Interviewer: The target is a NIF system FeS cluster assembly NifU N-terminal domain-containing protein from Chloroflexota, possibly a single domain of it.

Target sequence: MGVAAVFPKPLCSLTEASYNLRRHRRSYDNPLIAEFARHFGMPKFRIEVDEATRTIVSVEVERDAVCGSSRFVAQGLMGVSVDEAEERAGLLHHHYPCMAAMGVDDDYHDTLMHISGHITKEQVKEQIKPFLKIVYITPPGRVRRK

Starting minibinder: QFFAQNYEYAFGLVVALAFLGRFDEAYELLKEAVRNRIRNEPEKKERYISDAKIHARASIEDIAEIKGNKEKLDALMKKIEEFLDNL

Computed backbone of the complex, before any changes:
């Protein structure tokens, strides 16, 4: 191969210029790996929502995990309420055959499989975030809505 | 560096090789990675064969959408399926 290797942990943390998560995030500058990472690595979704029904009507996968899990998750999110989408994404990821290790990782203090699922949930959440509501429910006589 | 003992990294490299059009290298690495995974956990053989088919098809379809070259990618997928069916 002849290129400098990067070892993303988990593999689905890879982007065009960085890998890993949180305090373990590292930058890299390798055009060959970056071109690959435009398409494979950290899940990148584009989600369209019907604002009247607040349900998902389109999910495009702009970057898939190398195992194909993002495509699987995208298919399962069709028609799902924005209020349920993040949790549904986690369940869908859990049912997909994941290659990530199940042992507790010393750097993250969690399994790489759980971390991979968390990444997927966060990427879905980012796409539906504008449609989520924050409702402050007060004692009887008043309910705020926006 | 050959990563056949870590299946996740080995499979990632298989996809990268196929993405670059290095189909024979991708095929040979996939065979070694799957054989090593089964050798390490022979009780899960059928699960690993099934998973490899799922992962390879998904990744090959992704590459075809990005790069085209569908004829060679379909040929690669057929070789992979034949290998897996004969394990």
């Amino acid at each position: 191969m002849g290129v400098a290797a990067v070892f993303p942990k988990p593999l689905c943390s890879l982007t065009e210029a960085s890998y890993n998560l949180r305090r373990h995030r590292r930058s890299y500058d390798n055009p060959l790996i970056a071109e690959f990472a435009r398409h494979f690595g950290m899940p990148k979704f584009r989600i369209e929502v019907d604002e009247a029904t607040r349900t998902i009507v389109s999910v495009e996968v702009e970057r898939d995990a190398v195992c194909g899990s993002s495509r699987f998750v995208a298919q399962g999110l069709m028609g799902v309420s924005v209020d349920e989408a993040e949790e549904r994404a986690g369940l869908l990821h859990h049912h997909y055959p994941c290659m990530a290790a199940m042992g507790v990782d010393d750097d993250y203090h969690d399994t790489l499989m759980h971390i991979s699922g968390h990444i997927t949930k966060e990427q879905v959440k980012e796409q539906i975030k504008p449609f989520l509501k924050i409702v402050y429910i007060t004692p009887p006589g008043r309910v705020r809505r926006k | 560096q050959f990563f056949a003992q870590n299946y996740e990294y080995a499979f990632g490299l298989v996809v990268a090789l196929a993405f670059l059009g290095r189909f024979d290298e991708a095929y040979e690495l996939l065979k070694e990675a799957v054989r090593n995974r089964i050798r390490n956990e022979p009780e899960k053989k059928e699960r690993y064969i099934s998973d490899a088919k799922i992962h390879a098809r998904a990744s090959i379809e992704d590459i075809a959408e990005i790069k085209g070259n569908k004829e060679k990618l379909d040929a690669l997928m057929k070789k992979i399926e034949e290998f897996l069916d004969n394990l």

Designer: All structures and binding outcomes here are computed, not measured.

Interviewer: Does binding get worse or better with the binder's histidine 55 to methionine and glutamate 65 to tyrosine?

Designer: Most likely neither, so the starting design remains the incumbent. Methionine stays against target Cys67, Pro97 and Met99 but cannot keep histidine's hydrogen bond to the Pro97 backbone. Tyrosine gives up a salt bridge to target Arg71, perhaps offset by a new hydrogen bond from binder Ala58's backbone to that arginine.

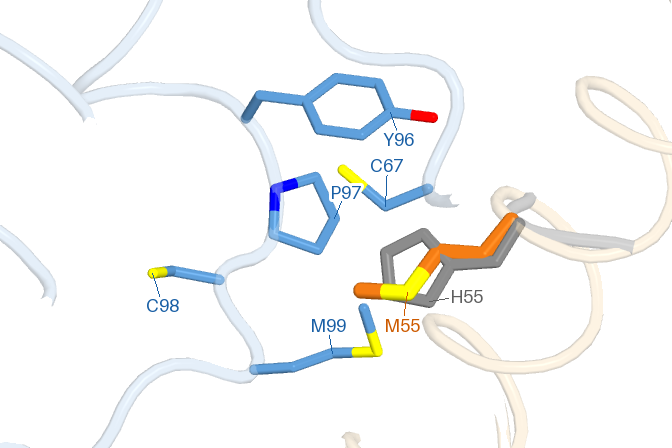
Histidine 55 to methionine near target Cys67, Pro97 and Met99, with the old side chain gray, the new orange and the target blue. Each close-up shows one of several predicted models, with close polar atoms joined by dashes; some don't hold up in repeat predictions, and the text doesn't count them.

Interviewer: Do histidine 55 to asparagine, aspartate 62 to asparagine and lysine 72 to glutamate bind more tightly or more loosely?

Designer: Neither, as predicted; the incumbent stays. Asn55 hydrogen-bonds to the backbones of target Cys67 and Pro97 but loses touch with Tyr96. Asn62 trades a salt bridge with target Arg71 and repulsion from Asp64 for hydrogen bonds to both. Position 72 makes no lasting contact.

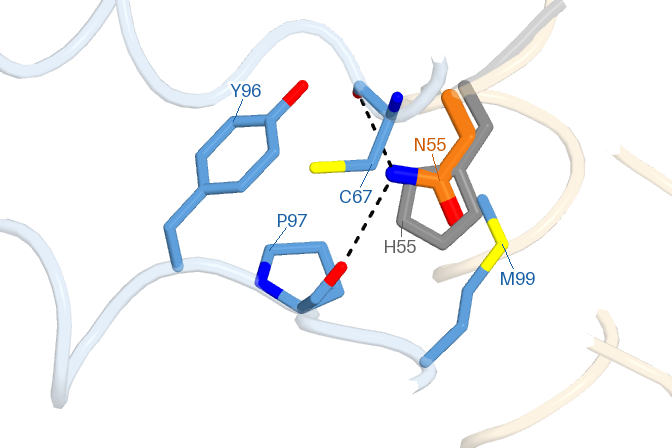
Histidine 55 to asparagine beside target Cys67 and Pro97.

Interviewer: Do leucine 13 to phenylalanine and aspartate 62 to asparagine make the association less stable?

Designer: No, it is predicted to become more stable, and both are carried forward. On helix 3, Asn62 again bonds to target Asp64 and Arg71; a neutral amide plausibly suits these oppositely charged neighbours. Yet it brought no net gain last round, so Phe13 may matter despite lacking stable contact here.

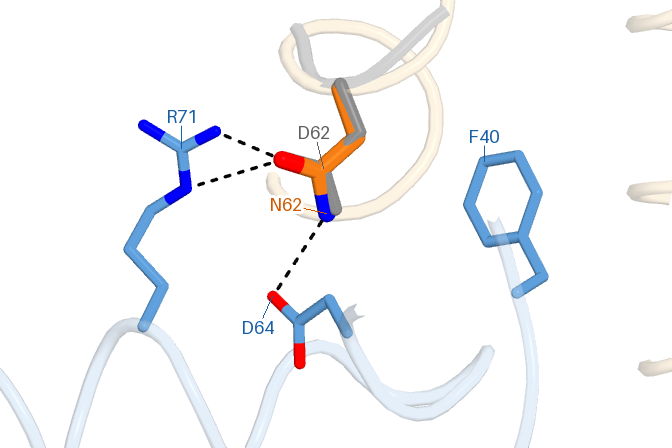
Aspartate 62 to asparagine among target Phe40, Asp64 and Arg71.

Interviewer: Is binding worse or better with phenylalanine 11 to tyrosine and alanine 52 to valine?

Designer: Probably neither, and they are dropped. On helix 1, either ring rests against target Val66 and Met99, and the added hydroxyl finds no target partner. Position 52 stays off the interface.

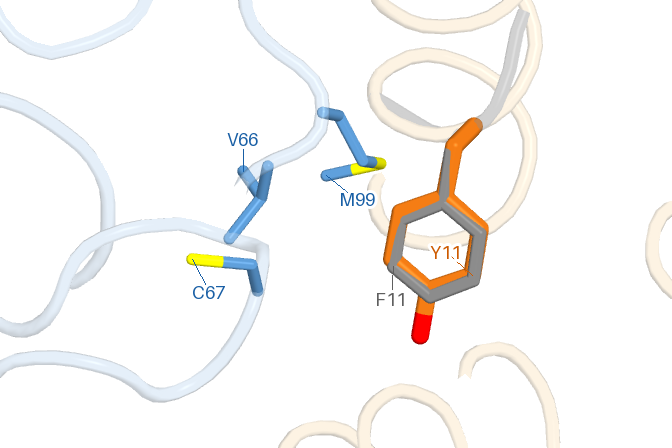
Phenylalanine 11 to tyrosine near target Val66 and Met99.

Interviewer: Tighter or looser with phenylalanine 2 to proline, phenylalanine 11 to tyrosine and isoleucine 63 to valine?

Designer: Tighter, the prediction says, making this the incumbent. Proline gives up contact with target Phe7, while Tyr11 keeps its partners and Val63 still meets target Phe40. Binder Val15 and Ser59 engage target Val66, but they also did last round, so the contacts leave the gain unexplained.

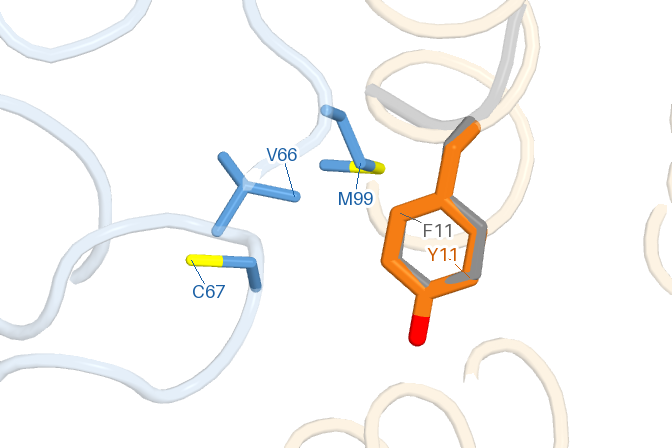
Phenylalanine 11 to tyrosine beside target Val66, Cys67 and Met99.

Interviewer: Do glutamate 8 to arginine and arginine 22 to tyrosine destabilize the association?

Designer: Yes, in the model, so both are discarded. Arg8 still lies against target Leu11, Met99 and Ala100 but loses glutamate's hydrogen bond to the Leu11 backbone. Positive charge may suit this spot poorly, though the change at loop position 22, away from the target, could contribute.

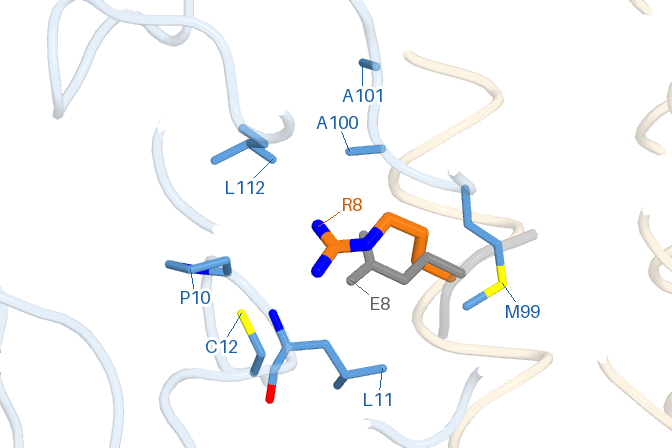
Glutamate 8 to arginine near target Leu11, Met99 and Ala100.

Interviewer: Worse or better with leucine 17 to lysine and aspartate 51 to glutamine?

Designer: Most likely neither; the incumbent holds. Position 17 has no consistent partner, and glutamine touches target Pro97 as aspartate does, suggesting that this contact needs no charge.

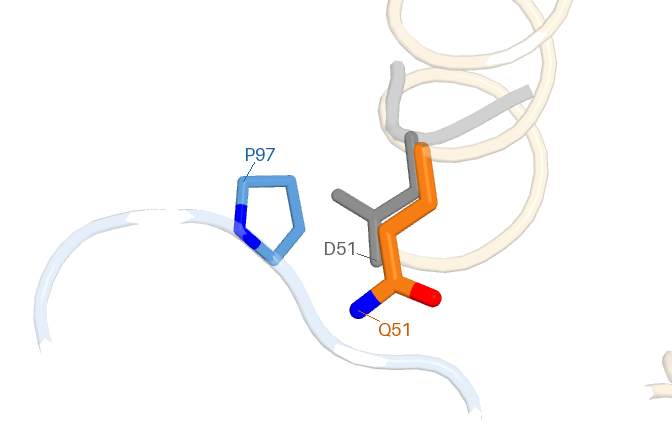
Aspartate 51 to glutamine beside target Pro97.

Interviewer: Do phenylalanine 3 to methionine, arginine 37 to tyrosine and alanine 58 to serine tighten or loosen binding?

Designer: They are predicted to loosen it, and none is kept. Met3 loses target Phe7, and Tyr37 loses arginine's glancing contact with target Cys98 and Met99. Like alanine, Ser58 only grazes target Gly68 and its neighbours. No single cause stands out.

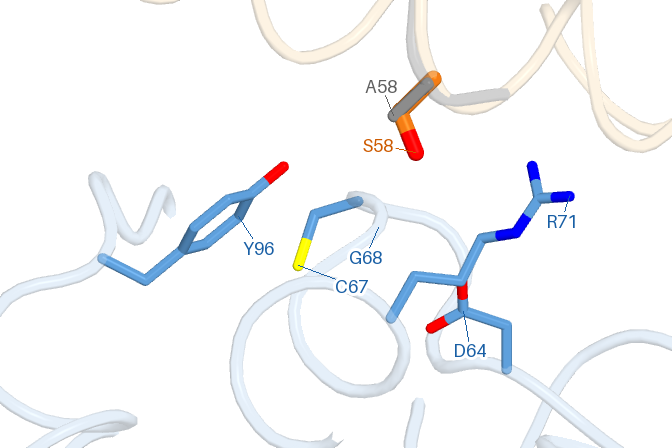
Alanine 58 to serine near target Cys67, Gly68 and Tyr96.

Interviewer: Is the association less stable with arginine 37 to aspartate and alanine 58 to serine?

Designer: Yes, far less stable by prediction, so the incumbent stays. Asp37 reverses a charge on helix 2 and loses the same light contacts. Ser58's backbone bonds to target Arg71, but binder His55 no longer lies snugly against target Pro97. These two rounds alter both 37 and 58, so their effects cannot be separated.

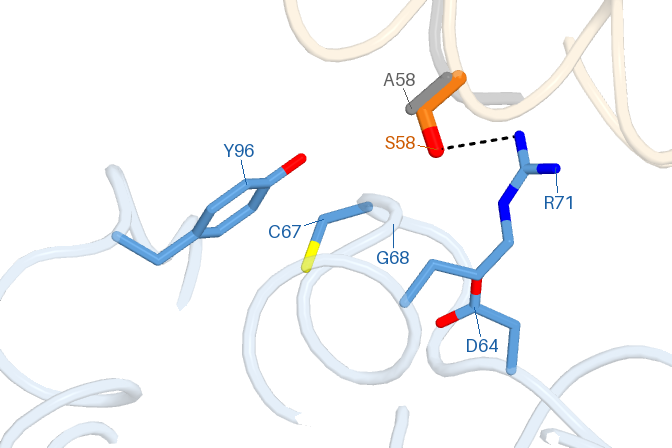
Alanine 58 to serine near target Gly68 and Arg71.

Interviewer: Does binding get worse or better with phenylalanine 19 to tyrosine and alanine 58 to leucine?

Designer: Worse, most likely; neither is kept. Tyr19 gains a hydrogen bond to target Glu35 but leaves Phe40. Leu58 presses against target Gly68 and Tyr96, while binder Val15 loses target Val66. Extra bulk may be nudging the helices out of place.

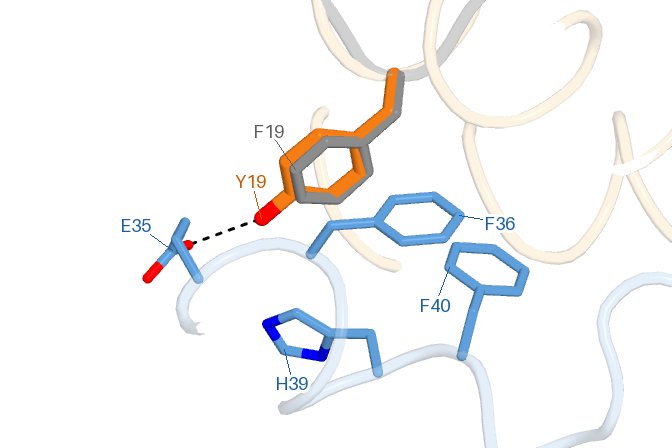
Phenylalanine 19 to tyrosine among target Glu35, Phe36, His39 and Phe40.

Interviewer: Tighter or looser with phenylalanine 3 to methionine and tyrosine 9 to phenylalanine?

Designer: Neither; predicted binding is about the same, and the incumbent remains. Met3 again loses target Phe7. Phe9 keeps its ring against target Phe7 and Pro8 but lacks the hydroxyl that bonded to their backbones, so those bonds appear dispensable.

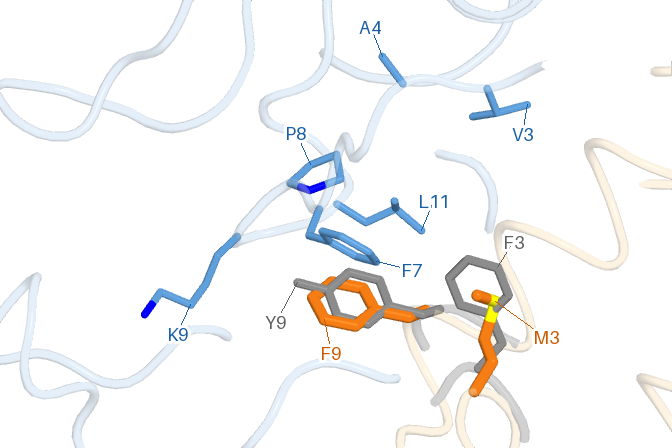
Tyrosine 9 to phenylalanine and phenylalanine 3 to methionine near target Phe7 and Pro8.

Interviewer: Do phenylalanine 3 to asparagine and histidine 55 to asparagine make the association less stable?

Designer: No, the computed association is more stable, and both join the incumbent. Asn3 lets go of target Phe7, while binder Ala4 reaches target Ala101. Asn55 adds a hydrogen bond to target Cys67's backbone and keeps the one to Pro97. A compact amide suits exposed backbone, but round two had it without a gain, so the credit stays with the pair.

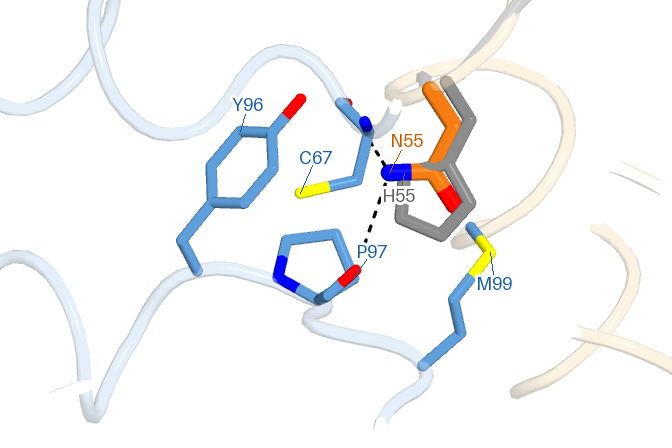
Histidine 55 to asparagine beside target Cys67, Pro97 and Met99.

Interviewer: Worse or better with tyrosine 7 to tryptophan, glycine 12 to isoleucine and glutamate 65 to glutamine?

Designer: Far worse, most likely, and all are dropped. Trp7 keeps target Met99, and Gln65 loses the salt bridge to target Arg71. Ile12 pushes against target Phe36 and Val66, which glycine only skims. Binder Glu8 and Tyr9 lose hydrogen bonds to the target backbone, suggesting that added bulk displaces helix 1.

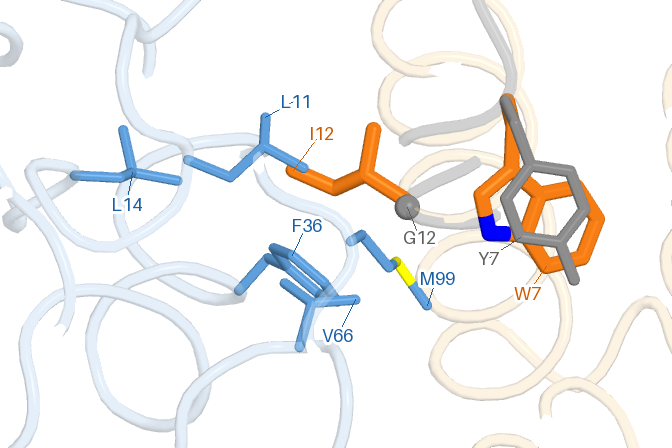
Glycine 12 to isoleucine and tyrosine 7 to tryptophan near target Phe36, Val66 and Met99.

Interviewer: Do phenylalanine 19 to tryptophan, aspartate 51 to serine and glutamate 65 to glutamine bind more tightly or more loosely?

Designer: More loosely, as modelled, so the incumbent stands. Trp19 loses target Glu35, and binder Ile66 loses target Phe40, hinting at an oversized ring. Ser51 still meets target Pro97. The Arg71 salt bridge goes again, though round one tolerated that.

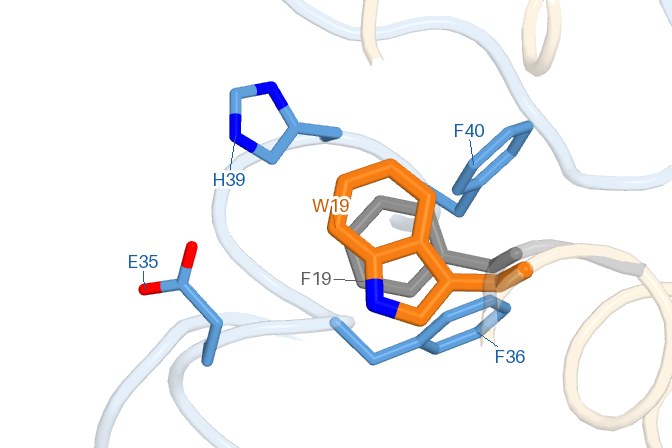
Phenylalanine 19 to tryptophan among target Phe36, His39 and Phe40.

Interviewer: Do glutamate 8 to methionine, alanine 16 to phenylalanine and asparagine 55 to isoleucine destabilize the association?

Designer: No, predicted stability is about the same, and they are not kept. Met8 and Ile55 give up hydrogen bonds to the target backbone but remain in contact. Phe16 leaves target Met1 and spreads across Leu32, Ile33 and Phe36, so hydrophobic contact may compensate.

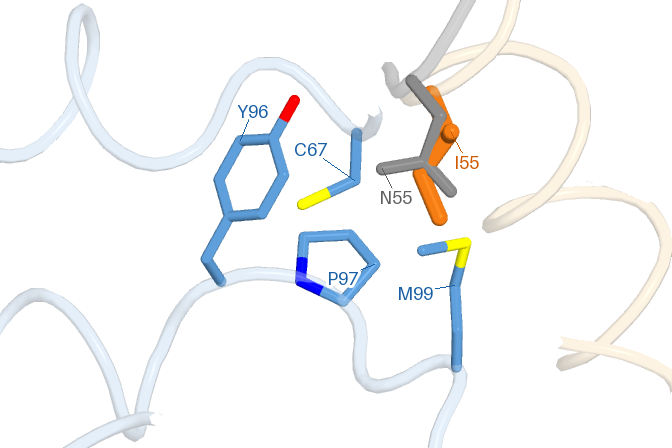
Asparagine 55 to isoleucine near target Cys67, Pro97 and Met99.

Interviewer: Is binding worse or better with glutamine 5 to glutamate and tyrosine 7 to tryptophan?

Designer: Probably worse; the incumbent stays. Glu5 loses faint contacts with target Lys9, Ala101 and Leu112. Trp7 keeps target Met99, but binder Ala4 parts from target Ala101, as in round thirteen, which casts suspicion on the larger ring.

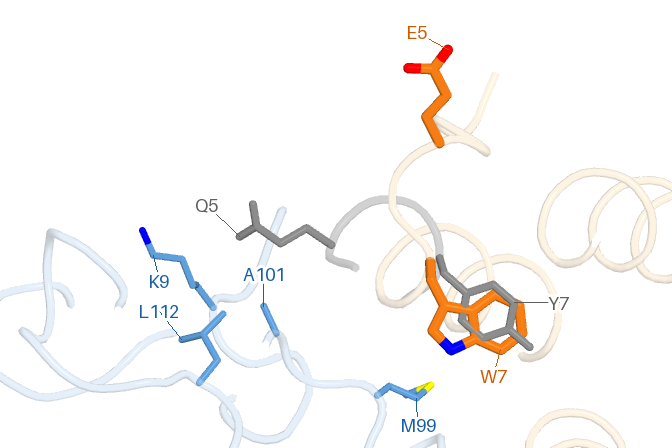
Tyrosine 7 to tryptophan and glutamine 5 to glutamate near target Lys9, Met99 and Ala101.

Interviewer: Tighter or looser with arginine 37 to tyrosine and serine 59 to leucine?

Designer: Much looser, by prediction, and both are discarded. Leucine cannot make serine's hydrogen bond to target Val66's backbone. Tyr37 bonds to target Met99's backbone and touches Met102, but binder Tyr7 and Glu8 lose Met99, so the new contacts seem to displace established ones.

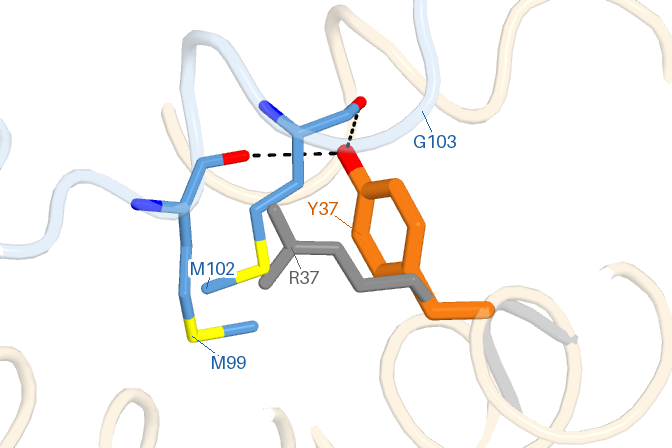
Arginine 37 to tyrosine near target Met99 and Met102, with the old binder overlaid on the new pose.

Interviewer: Which design is best overall?

Designer: Round twelve's, predicted to bind far better than the start. It carries Pro2, Asn3, Tyr11, Phe13, Asn55, Asn62 and Val63.

Its sequence: QPNAQNYEYAYGFVVALAFLGRFDEAYELLKEAVRNRIRNEPEKKERYISDAKINARASIENVAEIKGNKEKLDALMKKIEEFLDNL

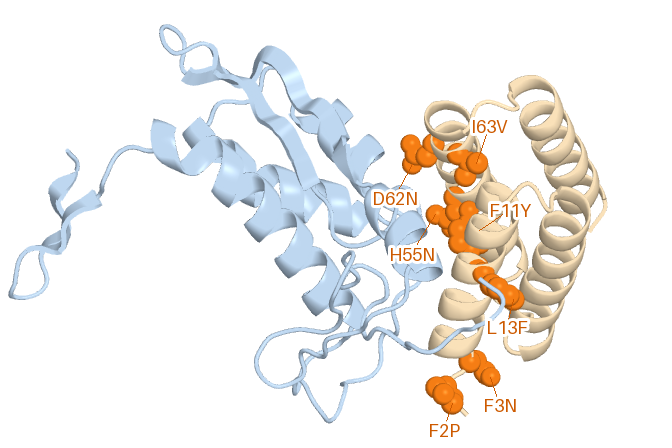
The final complex, target pale blue and binder pale orange, with side chains differing from the start as orange spheres.

Interviewer: What does this target want from a binder?

Designer: The predictions favor hydrophobic contact from helices 1 and 3. Binder Val15, Phe19, Val63 and Ile66 cover the target patch of Phe36, His39 and Phe40. Tyr7 and Tyr11 meet target Met99, a ring at 9 meets target Phe7 and Pro8, and Ile54 meets target Tyr96 and Pro97.

They also favor compact polar side chains at 55 and 59 facing the target backbone, though 55 tolerates hydrophobic ones, and neutral asparagine at 62 between target Asp64 and Arg71.

Designs fare worse with larger residues at 7, 12, 19, 58 or 59, arginine at 8, or Arg37 replaced. Each came alongside other changes, so these are patterns to avoid rather than proven causes.